Scientist: The target is a polyketide cyclase / dehydrase and lipid transport protein from Actinomycetes: MRFRDCAVPEGTGLATFRDGSPYLNSSAVEVDLPAGVAVTAPDLARAALARPNLVPERLQPVADALTRVQGVLFKPFGLEPNTSHRKRAMPELATGNRFGPWQVYSVEDGEVVMGDTDPLWDYRVSFLVTGSIARLGVVLRARNKPGEIYYRMMRRMQQRMLRDALERGLQTVAAEAPEAPIADEAR

The starting antibody Fv is: VH: QVQLVQSGAEVKKPGSSVKVSCKASGYKMHRFSINWVRQAPGQGLEWMGRIFLLLGSTDYNGKFKGRVTITADKSTSTAYMELSSLRSEDTAVYYCARIDNGIQALAYWGQGTLVTVSS VL: DIVMTQTPLSLPVTPGEPASISCRSSKSLLFPLYPPDLYWYLQKPGQSPQLLIYQYSNRASGVPDRFSGSGSGTDFTLKISRVEAEDVGVYYCAQSLFSIYTFGGGTKVEIK

Colleague: Every structure and binding effect discussed here is computed, not measured.

Scientist: Numbering each chain sequentially, with H: and L: for the antibody and no prefix for the target, what do L:P32F and L:L33F do in CDR-L1?

Colleague: The starting design has no reliable pose, so the old contacts are unknown. The mutant is predicted to bind worse. It cannot be placed either, leaving the result unexplained.

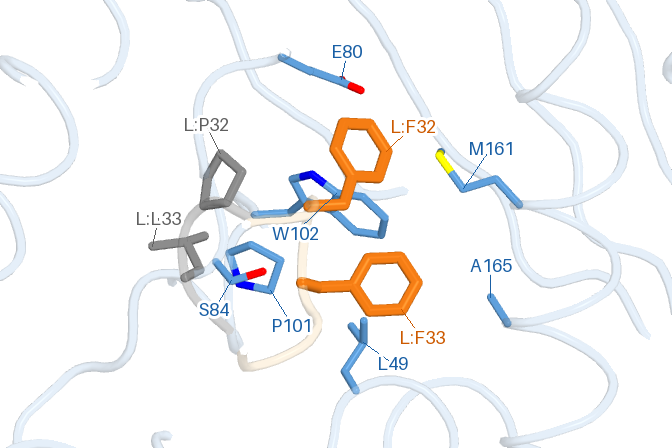
L:P32F and L:L33F near Trp102, Met161 and Ala165, with old side chains gray, new ones orange and target residues blue. Each close-up shows one of several predicted models, with close polar atoms joined by dashes; the text goes by what most predictions agree on, which may be fewer bonds.

Scientist: What about H:F32I in CDR-H1, H:F52Y in CDR-H2 and L:Y34Q in CDR-L1?

Colleague: Again, the old contacts are unknown. This mutant underperforms in silico, with no dependable pose to show why. The starting design remains the running best.

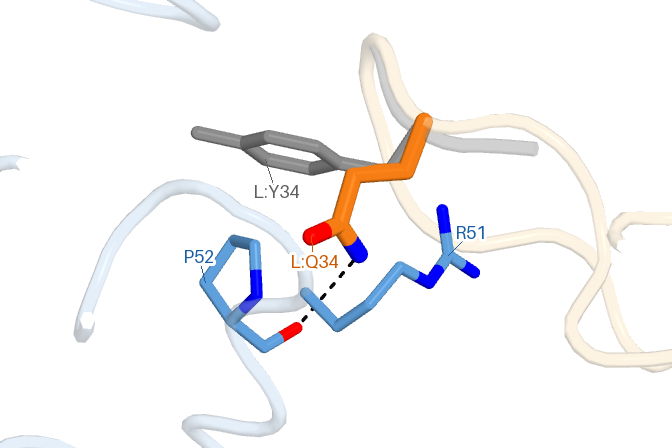
L:Y34Q with target Arg51 and Pro52.

Scientist: And H:K28T in CDR-H1 with L:P35N in CDR-L1?

Colleague: Neither original residue can be placed on the target. The pair is predicted to boost binding and becomes the running best. A credible pose emerges, though neither new residue makes a consistent contact. The benefit may be indirect, perhaps through loop shape.

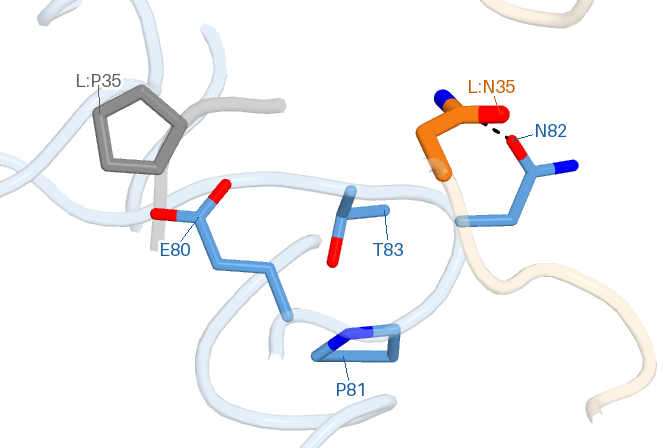
L:P35N with target Glu80, Pro81, Asn82 and Thr83.

Scientist: How does H:R50Q fare in CDR-H2?

Colleague: H:Arg50 forms a salt bridge with Glu167 but lies near the like-charged Arg160. Glutamine is predicted to diminish binding sharply, so arginine stays. The pose becomes uncertain, suggesting that the attraction outweighs the repulsion here.

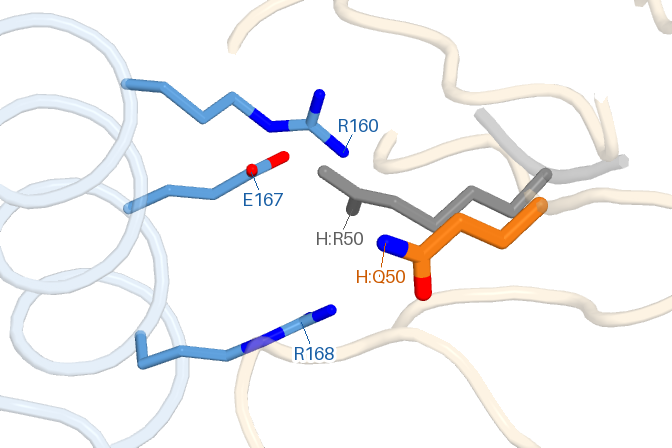
H:R50Q with target Arg160, Glu167 and Arg168.

Scientist: Suppose H:F32V, H:F52L and L:Y34G come together?

Colleague: H:Phe32 rests on Ala175 and H:Phe52 against Glu167 and Gln171, while L:Tyr34 has no stable partner. The mutant is predicted to bind far worse and is dropped. No reliable pose remains. Smaller side chains may lose the rings' packing, but the mutations cannot be judged separately.

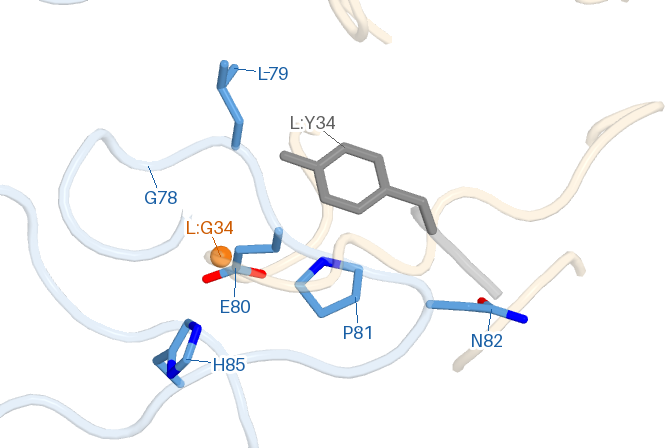
L:Y34G with target Leu79, Glu80, Pro81 and Asn82.

Scientist: What does L:N35F do alone?

Colleague: L:Asn35 has no persistent contact. Phenylalanine underperforms in silico, so asparagine is kept. The mutant cannot be placed confidently; possibly a small polar residue suits this loop position better than a bulky ring.

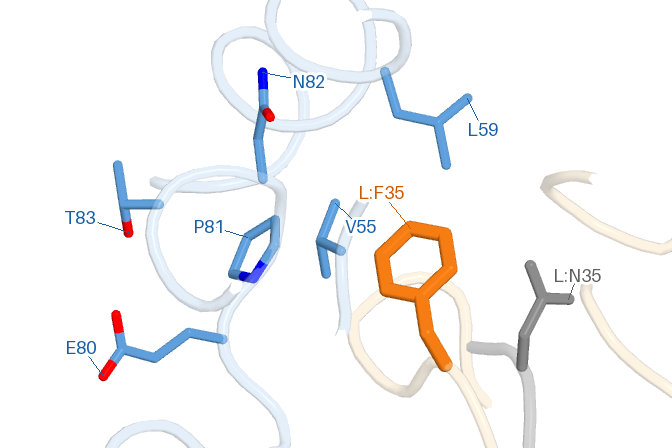
L:N35F with target Val55, Leu59 and Pro81.

Scientist: And H:N101P in CDR-H3 with L:S96G in CDR-L3?

Colleague: H:Asn101 hydrogen-bonds to the Gln171 backbone, and L:Ser96 has no regular partner. This pair outperforms the running best in silico and replaces it. In a shifted pose, H:Pro101 lies against Gln171 and L:Gly96 grazes Arg168. The H:Ser33 backbone gains a hydrogen bond to Gln171, and L:Pro32 meets Tyr151 and Met154, though the L:Phe98 backbone loses its bond to Arg160. Proline's rigidity, glycine's flexibility or both may reseat the loops.

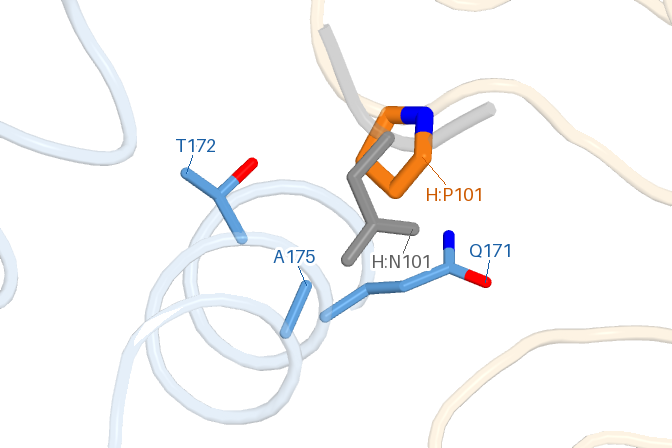
H:N101P with target Gln171, Thr172 and Ala175.

Scientist: What happens with L:P32F plus L:Y56V in CDR-L2?

Colleague: L:Pro32 sits among Trp121, Tyr150, Tyr151 and Met154, and L:Tyr56 touches Thr83. Predicted binding is about unchanged, and neither mutation is kept. The pose moves, putting L:Phe32 on Met161 and leaving L:Val56 unengaged. L:Leu33 and L:Tyr34 gain Ala165 but lose Tyr123 and Asn53 respectively, so gains and losses may cancel.

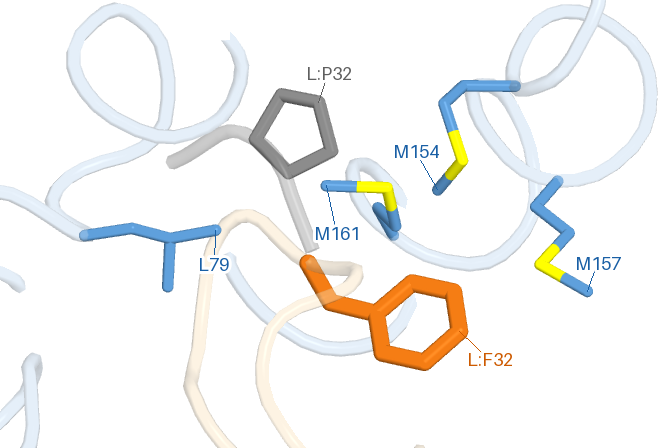
L:P32F with target Leu79, Met154, Met157 and Met161.

Scientist: How about H:F32L, L:P32D and L:Y34D?

Colleague: H:Phe32 contacts Ala175, L:Pro32 occupies that largely aromatic cluster, and L:Tyr34 touches Asn53 and Met161 while hydrogen-bonding to Asp164. The combination is predicted to diminish binding greatly and is discarded. There is no trustworthy pose, but negative charges beside hydrophobic residues and Asp164 are plausibly costly.

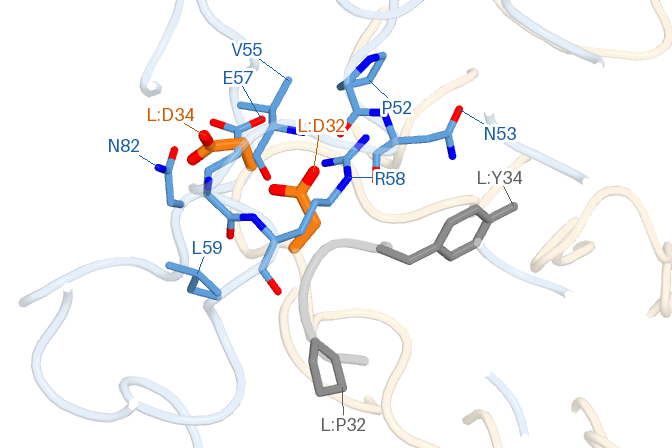
L:P32D and L:Y34D with target Asn53, Glu57 and Arg58.

Scientist: What follows from H:H30D, H:S57H and L:Y56L?

Colleague: H:His30 in CDR-H1 brushes Glu179, H:Ser57 in CDR-H2 touches Phe3 and hydrogen-bonds to Glu167, and L:Tyr56 meets Thr83. The mutant is predicted to bind worse, so the running best stands. H:His57 keeps Phe3 but loses the hydrogen bond, and the other new residues make no lasting contact. The pose shifts, and H:Thr58 and H:Asp59 lose their bonds to Arg163. Disruption of this polar network probably contributes.

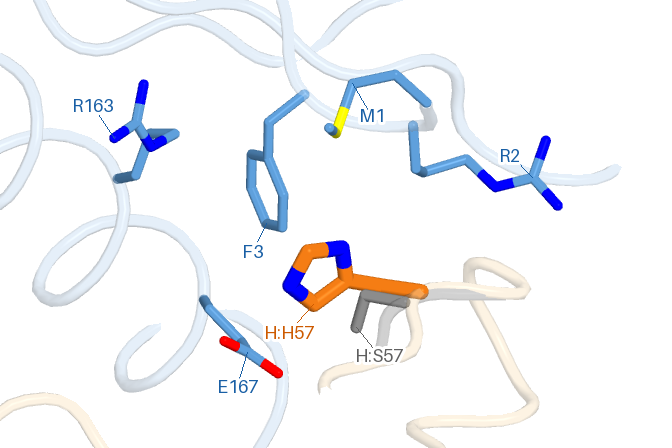
H:S57H with target Phe3, Arg163 and Glu167.

Scientist: And H:G56D in CDR-H2 alongside L:P32F and L:L33F?

Colleague: H:Gly56 grazes Met1, L:Pro32 sits in its cluster, and L:Leu33 contacts Tyr123 and Val138. This mutant is predicted to bind better, and all three mutations carry forward. Both phenylalanines meet Tyr150, L:Phe33 also reaches Met161, and H:Asp56 only skims Met1 and Arg2. Hydrogen bonds form from H:Ser57 to Arg163 and from L:Tyr34 to Asn53, though H:Arg50 loses its salt bridge. The rings may suit this hydrophobic surface, but they underperform in silico in the starting design, so the gain probably involves H:Asp56 or the mutations kept earlier.

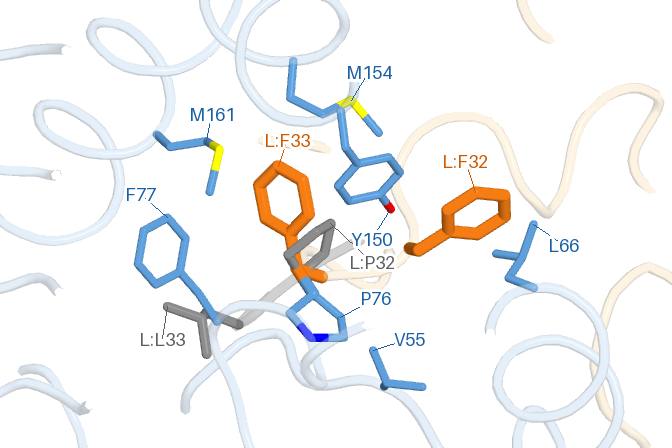
L:P32F and L:L33F with target Tyr150, Met154 and Met161.

Scientist: What of L:D37Y, L:Y56R and L:I100V, one in each light-chain CDR?

Colleague: L:Asp37 lightly touches Asn53, L:Ile100 brushes Arg160, and L:Tyr56 now lacks a consistent partner. The mutant underperforms heavily in silico and is set aside. L:Tyr37 grazes Arg51 and Arg168, L:Val100 still brushes Arg160, and L:Arg56 is unengaged. The pose shifts, costing heavy-chain contacts with Phe3, Arg163 and Ala175, although the H:Arg50 salt bridge returns. A more positive light chain may fit this arginine-rich surface poorly.

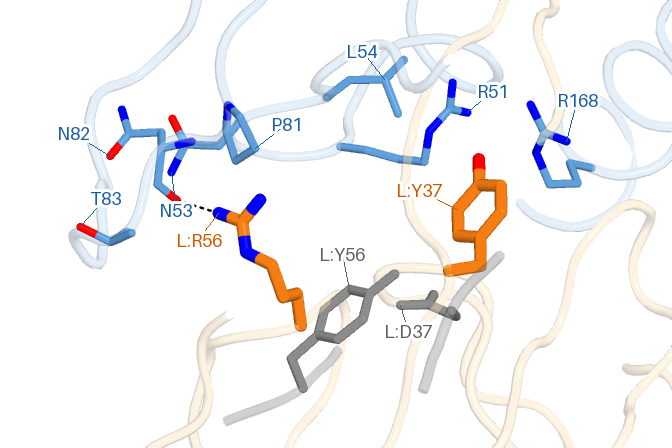
L:D37Y and L:Y56R with target Arg51, Asn53, Thr83 and Arg168.

Scientist: How do H:L54V in CDR-H2 and L:F98S in CDR-L3 fare?

Colleague: H:Leu54 rests on Pro34 and Val37, while L:Phe98 lies across Met157, Arg160, Met161 and Asp164. The pair is predicted to bind much worse, so both originals stay. The pose is unresolved; shrinking either side chain could remove important packing.

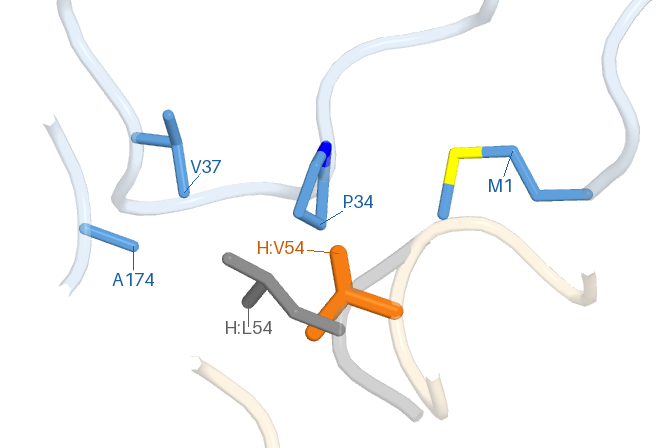
H:L54V with target Pro34, Val37 and Ala174.

Scientist: And H:L54F with H:S33Y in CDR-H1?

Colleague: H:Leu54 has those same partners, and H:Ser33 hydrogen-bonds to Gln171 through backbone and side chain. The mutant roughly matches the running best in silico and is not adopted. H:Tyr33 hydrogen-bonds to Glu167, and H:Phe54 adds Ala174. As the pose moves, however, H:Phe52 leaves Glu167 and H:Ser57 leaves Phe3, perhaps offsetting the gains.

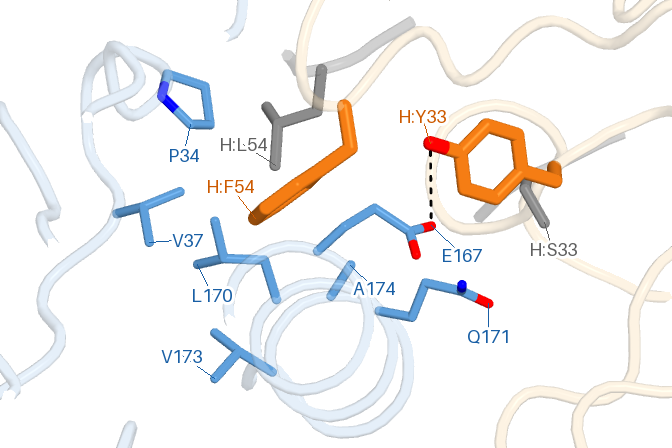
H:L54F and H:S33Y with target Pro34, Val37, Glu167 and Gln171.

Scientist: What does H:R31K do in CDR-H1?

Colleague: H:Arg31 lies against Ala174 and hydrogen-bonds to the backbones of Ala177 and Pro178. Lysine is predicted to boost binding and is kept. It bonds to the Ala174 backbone and forms a salt bridge with Glu179. The pose adjusts, bringing L:Leu29 onto Met157 and L:Phe32 onto Leu140 and Tyr151, while H:Ser33 loses its side-chain bond to Gln171. Both the charge pairing and the added packing may help.

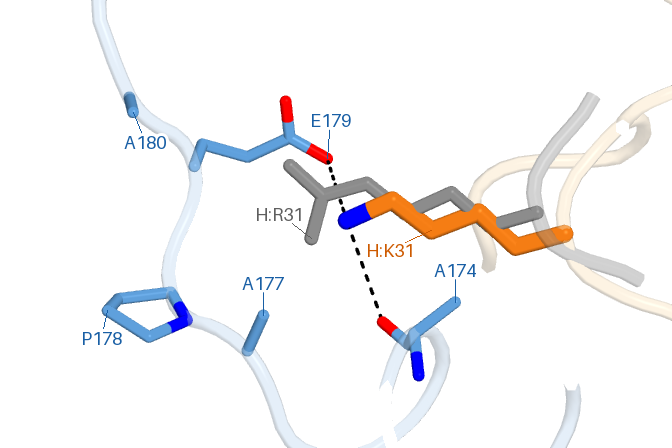
H:R31K with target Ala174, Ala177, Pro178 and Glu179.

Scientist: Which design is best overall?

Colleague: The one carrying H:K28T, H:R31K, H:G56D, H:N101P, L:P32F, L:L33F, L:P35N and L:S96G. It is predicted to bind far better than the start, with moderate confidence in its interface: VH: QVQLVQSGAEVKKPGSSVKVSCKASGYTMHKFSINWVRQAPGQGLEWMGRIFLLLDSTDYNGKFKGRVTITADKSTSTAYMELSSLRSEDTAVYYCARIDPGIQALAYWGQGTLVTVSS VL: DIVMTQTPLSLPVTPGEPASISCRSSKSLLFFFYNPDLYWYLQKPGQSPQLLIYQYSNRASGVPDRFSGSGSGTDFTLKISRVEAEDVGVYYCAQGLFSIYTFGGGTKVEIK

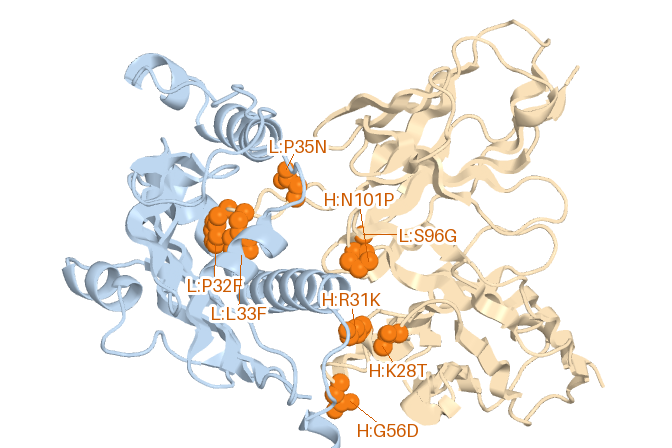
The final complex, with the target pale blue, the binder pale orange and mutated side chains as orange spheres.

Scientist: So what does this target want from a binder?

Colleague: The predictions favor hydrophobic light-chain residues around Met157 and Met161: L:Leu29, L:Phe31, L:Phe32, L:Phe33 and L:Phe98, with L:Phe33 reaching Trp102, Val125 and Leu136. On the heavy chain, they favor rings at H:Phe32 and H:Phe52 against the helix bearing Glu167, Gln171 and Ala175, and sizeable nonpolar residues at H:Leu54 and H:Leu55 near Pro34.

They also favor complementary charges: H:Lys31 with Glu179, H:Arg50 with Glu167, H:Asp59 with Arg160 and Arg163, and L:Asp37 with Arg168. Hydroxyl-bearing residues add hydrogen bonds, from H:Thr28 to Glu179, H:Ser57 to Arg163 and Glu167, and L:Tyr34 and L:Ser99 to Asp164.

Single mutations argue for lysine over arginine at H:31, and against glutamine at H:50 or phenylalanine at L:35. With less certainty, because those mutations come in groups, the predictions disfavor shrinking the hydrophobic contact residues, placing acids at L:32 and L:34, disturbing the network around H:Ser57, or making the light chain more positive.